The binder covers a surface of a bacterial glyoxalase made of several β-strands and the loops at their ends, with exposed hydrophobic side chains bordered by charged ones. It is a 64-residue minibinder with a helix, two strands and a second helix.

Target sequence: MASVRYIVTDVDAAVAFYRDNLDFKLDKHNPGKFAALLRDDLTLYLSAPGAGSGGQAGGDPKPGGWNRFMIVTTDVDALIERLRRANARFRGELSEGGAGRAILVEDPSGNVIELFEFKKD

Starting binder: SNVDEELLSYLKENASKGSMVGIQVAVNPKKPEEWIIVYPEDLPRDDLMEIMELARKFLKEKFS

Here is the predicted structure of the unmutated complex.
């Protein structure tokens, strides 16, 4: 089973973003502190900055950066259109390489998700 | 099978680079053309694309 953990500034807003736009389902939810979302065989953990060992260690964990998971889709244009209607922020433009097309989208806290579509045969 | 030999050769070469250790693929067997990959931040882009092409071929053969 695959898993990713993101720090988010607003757990409830992040839950709505992943649930409504990226086909995740809510599994566990502690409002304002923590959530676990499921898609396929991936668990996505969403944590407020002060929750858990990061807050206990005296650090200031922050969202953002360039770490990301990638969603492979058969229609990246349709997914981009859905995300634009949800007012999602993108980092850069849709790029095209030898293997296919890719674009980076941010969740409400600035975490990055990569969207990728293979080149057609 | 040529696909099995090609995949094995690729994994051997990339295991010596250490880039294969942190890769996870999440797939719904009913929709094998759409999946999620979690990969190390420092994995070179060319290696990631090559791994993804092999995964695509494997999933297509396994769940077609």
């Amino acid at each position: 089973m695959a898993s990713v953990r993101y720090i988010v500034t607003d757990v409830d807003a992040a839950v709505a973003f992943y649930r409504d736009n990226l086909d995740f389902k809510l599994d566990k939810h502690n409002p304002g502190k923590f959530a676990a979302l499921l898609r396929d065989d991936l668990t996505l953990y969403l944590s407020a900055p002060g929750a858990g060992s990061g807050g206990q260690a005296g650090g200031d964990p922050k969202p953002g950066g360039w770490n990301r998971f990638m969603i492979v889709t058969t229609d990246v244009d349709a997914l981009i259109e859905r995300l634009r209607r949800a007012n999602a922020r993108f980092r850069g433009e849709l790029s095209e390489g030898g293997a296919g097309r890719a674009i980076l989208v941010e969740d409400p806290s600035g975490n990055v998700i990569e969207l990728f579509e293979f080149k057609k045969d | 099978s040529n696909v099995d030999e090609e995949l094995l050769s690729y994994l051997k070469e990339n295991a010596s680079k250490g880039s294969m250790v942190g890769i996870q693929v999440a797939v719904n067997p009913k929709k094998p053309e759409e999946w999620i990959i979690v990969y190390p931040e420092d994995l070179p882009r060319d290696d990631l694309m090559e791994i993804m092409e092999l995964a695509r071929k494997f999933l297509k053969e396994k769940f077609s």

At the start, the binder's second strand pairs backbone to backbone with target Met70 and Val72, and its second helix lies over target Met70, Phe116 and Phe118. Every structure and outcome here comes from structure prediction, and no binding has been measured. Each candidate is made from the running best and compared with it.

## Candidate 1

D4S, K12R and E33D together give stronger predicted binding. Binder positions 4 and 12, in the first helix, make no steady target contact before or after, and loop residue Asp33 only grazes target Val72 and Thr74, as Glu33 does. Elsewhere, binder Gln24 gains a hydrogen bond to the backbone of target Ser3. The effect may be indirect, and no single change can be credited. All three carry forward as the running best.

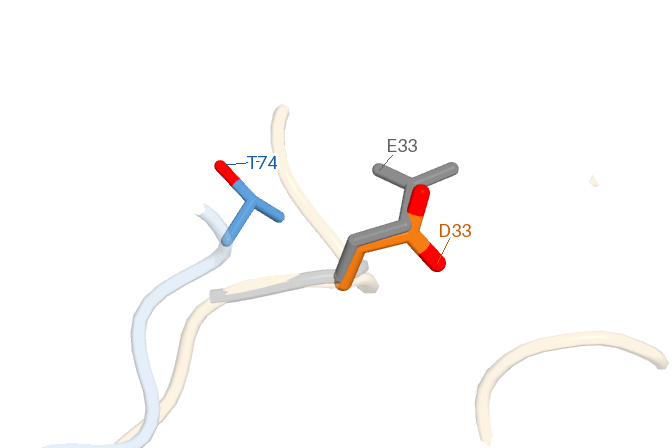
E33D beside target Thr74, with the old side chain in gray, the new one in orange and target residues in blue. The close-ups each come from a single predicted structure, whose polar contacts are dashed; only those that persist from model to model count as bonds in the text.

## Candidate 2

With V27D, E34V and E41Y, predicted binding is much weaker, and the model finds no convincing placement for the binder. In the running best, binder Glu34 hydrogen-bonds to target Thr74, which a valine side chain cannot do. Binder Glu41 rests against target Trp66 and Asn67, where tyrosine adds bulk. Asp27 would also bring negative charge near target Asp40 and Asp41. Any of these could contribute.

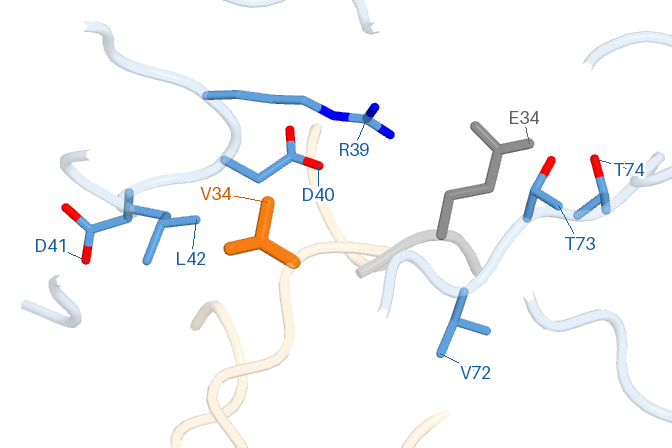
E34V laid onto the earlier design's pose, with target Val72, Thr73, Thr74 and the stretch from Arg39 to Leu42.

## Candidate 3

L48K and E53D, both in the second helix, weaken predicted binding sharply and leave the complex uncertain. Binder Leu48 sits at the fringe of target Met70, so lysine would put a charge beside a hydrophobic patch. Binder Glu53 leans on target Phe118, and aspartate is both shorter and less suited to a helix. The two effects cannot be separated.

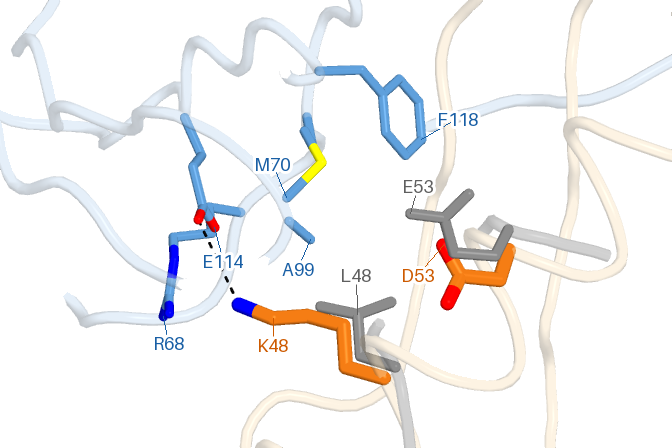
L48K and E53D with target Arg68, Met70, Ala99, Glu114 and Phe118.

## Candidate 4

Combining E34Q, Y39L and R56G makes predicted binding far weaker, with no reliable arrangement of the two chains. Binder Tyr39 hydrogen-bonds to target Arg68 and Glu114 while lying against Met70, and leucine offers only the hydrophobic part of that role. Glycine removes the side chain that binder Arg56 lays on target Phe118 and may loosen the helix. Gln34 keeps glutamate's length but drops its charge.

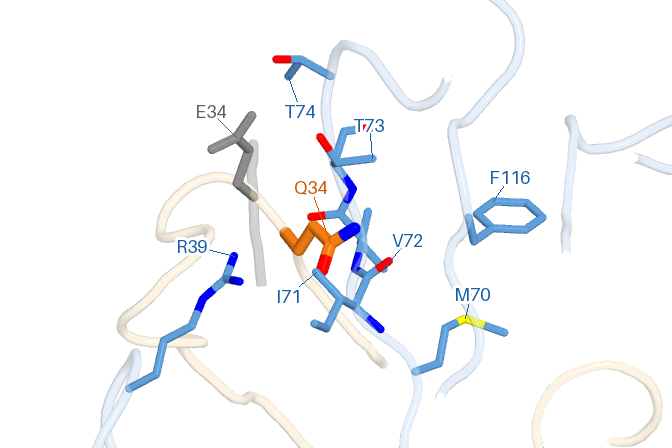
E34Q laid onto the earlier design's pose, near target Val72, Thr73 and Thr74.

## Candidate 5

Predicted binding falls steeply with E34Y and W35S, and the binder's position becomes uncertain. Binder Trp35 pairs its backbone with target Val72 and covers both Val72 and Phe118. Serine could keep the backbone bond but would leave that hydrophobic surface largely bare. Next door, Tyr34 replaces the carboxylate at target Thr74 with a large ring, so the loss cannot be assigned to the tryptophan alone.

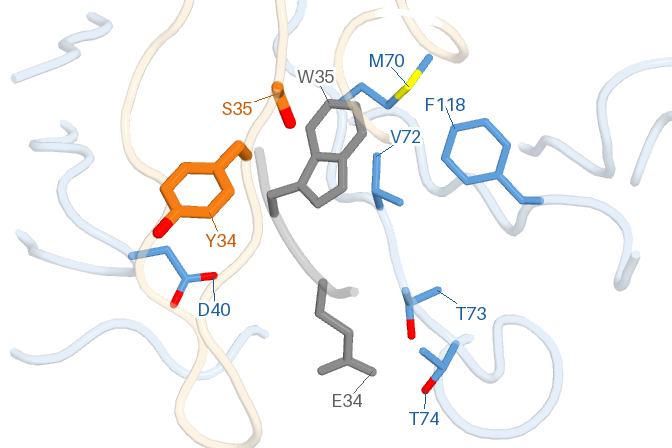
E34Y and W35S laid onto the earlier design's pose, with target Val72, Thr73, Thr74 and Phe118.

## Candidate 6

M52I, in the second helix, gives weaker predicted binding. Isoleucine touches the same target residues as methionine: Met70, Phe116 and Phe118. The losses appear nearby, where binder Tyr39 leaves target Met70 and binder Met49 leaves target Ala99. A plausible reading is that flexible, unbranched methionine adapts to this patch, while β-branched isoleucine nudges its neighbors out of place.

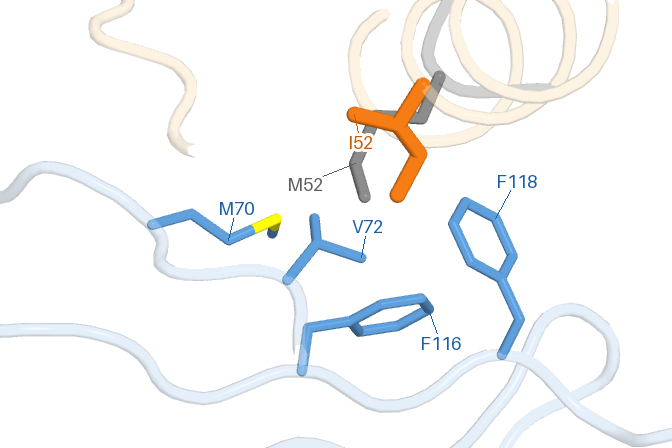
M52I against target Met70, Val72, Phe116 and Phe118.

## Candidate 7

Q24V, M49E and R56Y lead to much weaker predicted binding and no dependable model of the complex. In the running best, binder Gln24 on the first strand touches target Ala2 and hydrogen-bonds to the backbone of Ser3. Binder Met49 lies on target Ala99 and Phe116, where a carboxylate would probably be costly to bury. Tyr56 would also alter the fit against target Phe118. Which matters most is unresolved.

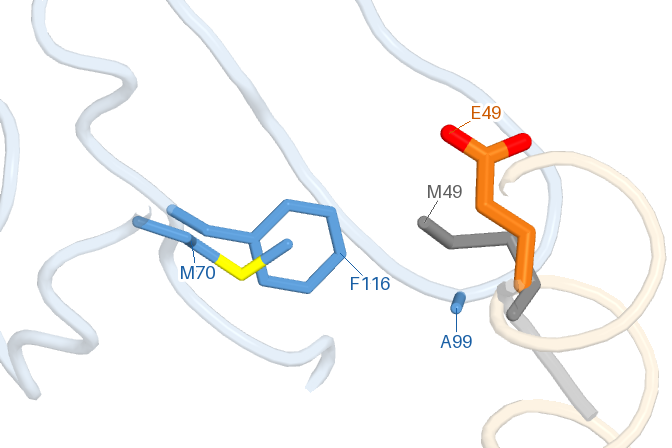
M49E with target Met70, Ala99 and Phe116.

## Candidate 8

The pair V27H and R56I weakens predicted binding greatly, and the binder no longer docks with any certainty. Binder Val27 only brushes target Asp40 and Asp41, so it has little direct contact to lose, though a histidine ring may fit its loop poorly. Isoleucine at binder position 56 is short and branched, and may not reach across target Phe118 as arginine does.

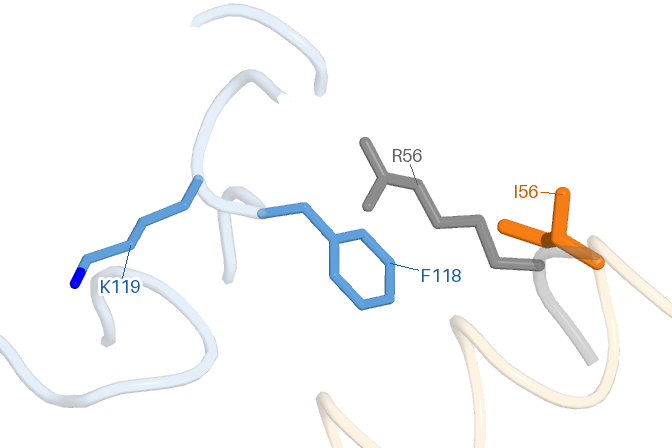
R56I laid onto the earlier design's pose, beside target Phe118 and Lys119.

## Candidate 9

R45Y alone makes predicted binding weaker. Binder Arg45, in the second helix, forms a salt bridge with target Glu114 while sitting close to the like-charged target Arg68. Tyr45 makes no steady contact with the target. The salt bridge therefore seems to be worth more than any relief from repulsion.

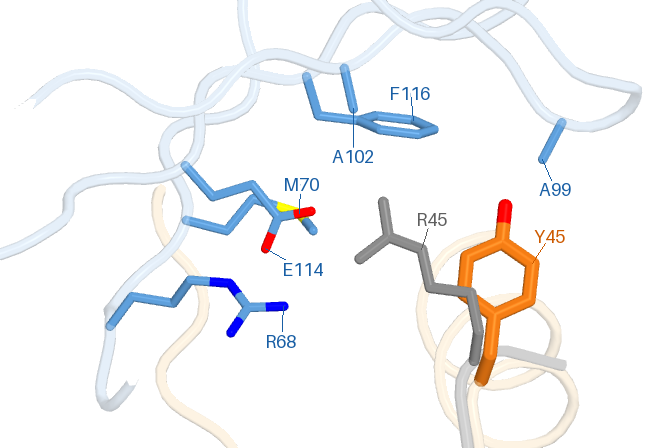
R45Y with target Arg68, Glu114 and Phe116.

## Candidate 10

With E34A, predicted binding is weaker. Binder Glu34, in the loop leading into the second strand, lies against target Thr73 and Thr74 and hydrogen-bonds to Thr74, including its backbone. Alanine loses these contacts and only skims target Asp40 and Val72. The bond from binder Gln24 to target Ser3 also disappears, suggesting that the glutamate helps seat the binder as a whole.

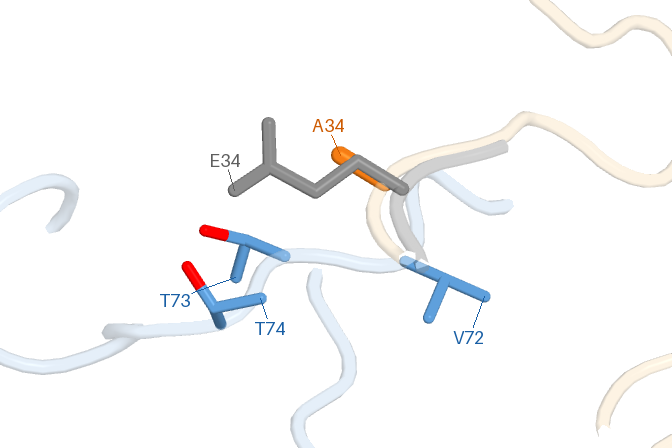
E34A beside target Val72, Thr73 and Thr74.

## Candidate 11

M52L and R56K together give far weaker predicted binding, with no trustworthy docking. Both keep their chemical class, but both original binder residues lie on target Phe118, and Met52 also covers target Met70 and Phe116. Leucine adds a branch, and lysine lacks arginine's flat guanidinium group. Shape may matter here as much as hydrophobicity or charge, although the pair does not show which change is responsible.

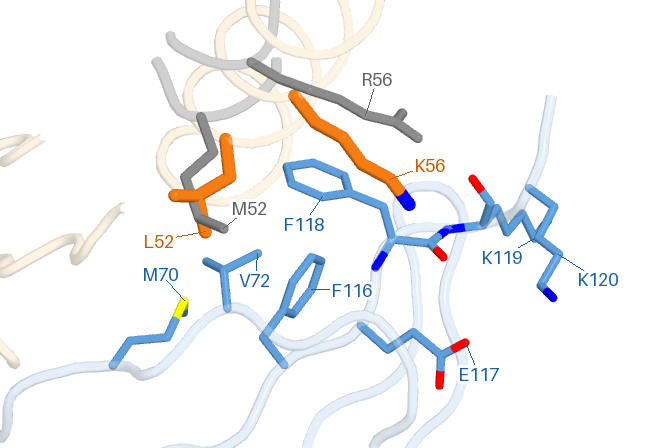
M52L and R56K laid onto the earlier design's pose, with target Met70, Phe116, Phe118 and Lys119.

## Candidate 12

E34D weakens predicted binding by a large margin. Binder Asp34 still hydrogen-bonds to the backbone of target Thr74 but loses glutamate's other contacts with Thr73 and Thr74, while binder Asp33 settles against Thr74. The shorter side chain may pull the loop out of position to make its bond. Charge alone is evidently not enough, though the contacts do not fully explain why aspartate fares worse than alanine.

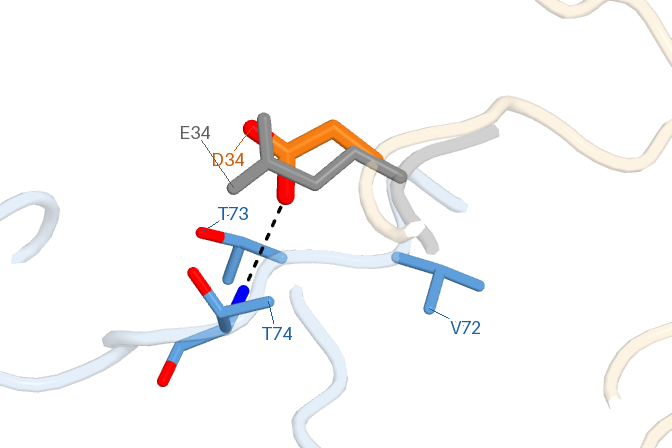
E34D beside target Val72, Thr73 and Thr74.

## Candidate 13

Predicted binding is much weaker with R45L, and the model cannot place the binder reliably. Leucine cannot replace the salt bridge from binder Arg45 to target Glu114, and it puts a nonpolar group near that residue and target Arg68. Together with R45Y, this points to a need for positive charge here. The contacts leave open why leucine costs more than tyrosine.

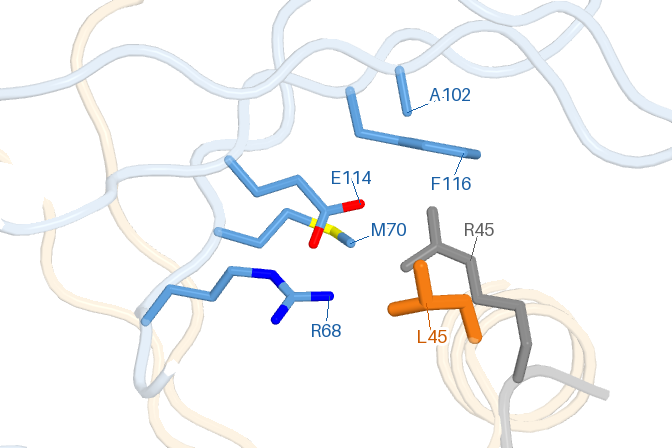
R45L laid onto the earlier design's pose, with target Arg68, Glu114 and Phe116.

## Candidate 14

V27Y, E34Q and R45H produce a large drop in predicted binding and an ill-defined complex. Histidine is shorter than binder Arg45 and mostly neutral, so it is unlikely to keep the salt bridge to target Glu114. Gln34 removes the charge facing target Thr74, and Tyr27 adds bulk near target Asp40. Positions 34 and 45 are each sensitive on their own, so this says little about tyrosine at 27.

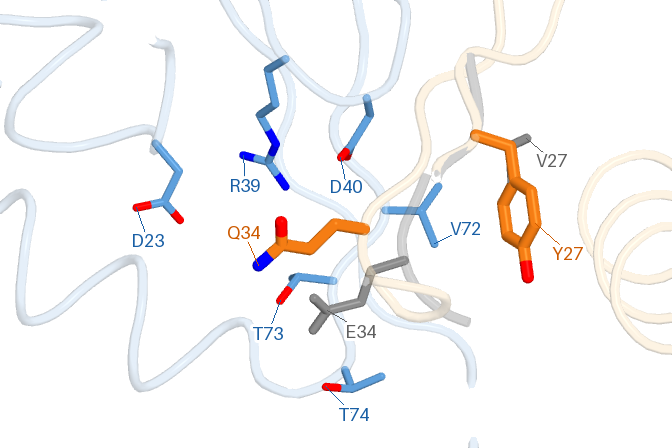
E34Q and V27Y laid onto the earlier design's pose, with target Arg39, Asp40, Thr73 and Thr74.

## Candidate 15

V27Q makes predicted binding much stronger. Where binder Val27 only brushes target Asp40 and Asp41, Gln27 hydrogen-bonds to Asp41 through its own backbone. Binder Ser4 also gains a hydrogen bond to Asp41, and at the other end of the interface binder Arg56 gains one to the backbone of target Lys119. Since the new bond at 27 does not use the side chain, glutamine probably helps by letting the loop settle against this acidic edge. This candidate becomes the running best.

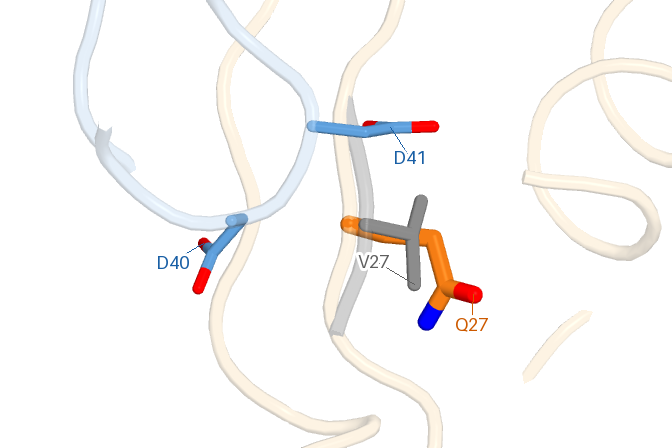
V27Q beside target Asp40 and Asp41.

## Candidate 16

With N28Q, E34N and I37T, predicted binding is far weaker and no clear binding mode emerges. Binder Asn28 rests on target Asp40, where glutamine is longer, and Asn34 has neither the reach nor the charge that glutamate brings to target Thr74. Binder Ile37 pairs its backbone with target Met70 and lies against that residue. Threonine suits a strand but offers less hydrophobic surface. The loss may be shared among the three.

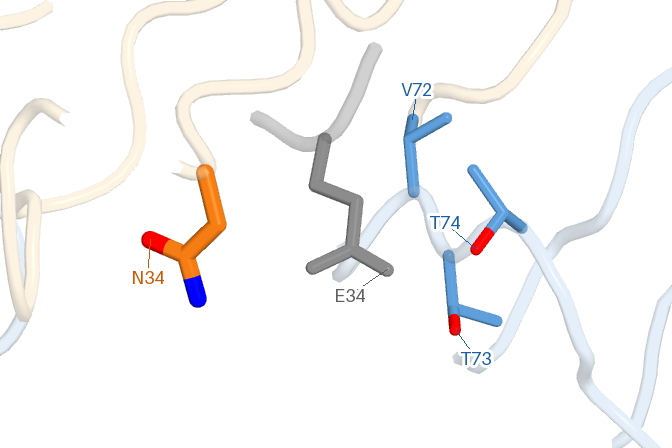
E34N laid onto the earlier design's pose, with target Val72, Thr73 and Thr74.

## Candidate 17

S4T and D33S give stronger predicted binding. Binder Thr4 keeps the hydrogen bond that serine makes to target Asp41, and Ser33, like aspartate, only grazes target Val72 and Thr74. The new contact is elsewhere, between binder Tyr39 and target Phe69. Removing a negative charge beside binder Glu34 might help, but the contacts do not clearly explain the gain or divide it between the changes. Both are kept.

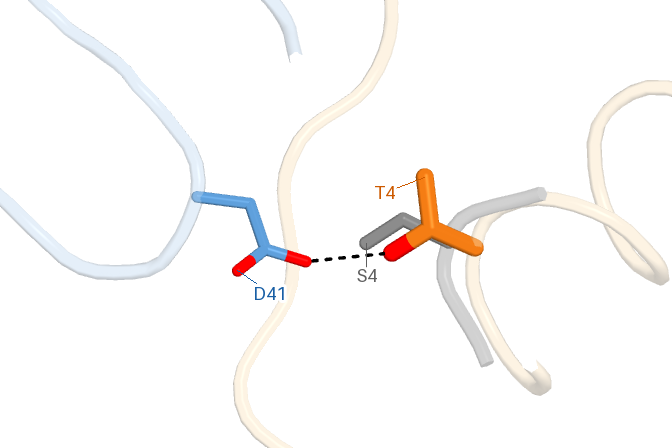
S4T beside target Asp41.

## What the target asks of a binder

Candidate 17 is the best design overall, with a confidently modelled interface and much stronger predicted binding than the start. Its net changes are D4T, K12R, V27Q and E33S.

Final binder: SNVTEELLSYLRENASKGSMVGIQVAQNPKKPSEWIIVYPEDLPRDDLMEIMELARKFLKEKFS

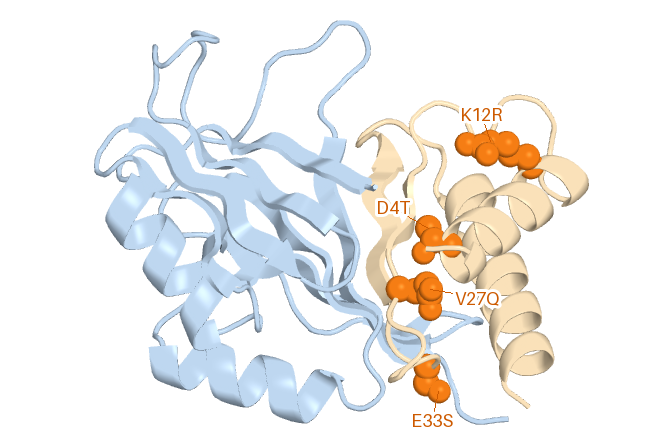
The whole final complex, with the target in pale blue, the binder in pale orange and the side chains that differ from the start as orange spheres.

The predictions favor a binder strand that extends the target's sheet. In the final design, binder Trp35, Ile37, Tyr39 and Glu41 pair their backbones with target Val72, Met70, Arg68 and Trp66. Hydrophobic side chains cover the surface alongside: binder Ile36 lies on target Leu42, Phe69 and Ile71, while binder Trp35, Ile37, Met49 and Met52 share the patch of target Met70, Val72, Phe116 and Phe118. Binder Arg56 also lies on Phe118 and forms a salt bridge with target Asp121.

Single changes give the firmest guidance. The predictions favor glutamate at binder position 34, long enough to engage target Thr73 and Thr74, and arginine at 45 to pair with target Glu114. They prefer methionine to isoleucine at 52, and glutamine to valine at 27. A hydroxyl side chain at position 4 can bond to target Asp41, though its benefit is not isolated.

They disfavor shortening Glu34, replacing Arg45 with an uncharged residue and putting a β-branch at 52. Shrinking Trp35, replacing Tyr39 or Arg56, and adding charge at 48 or 49 also look risky, but that evidence comes only from combined changes. The predicted gains come from the loops and first helix at the rim, with the central strand and second helix left unchanged.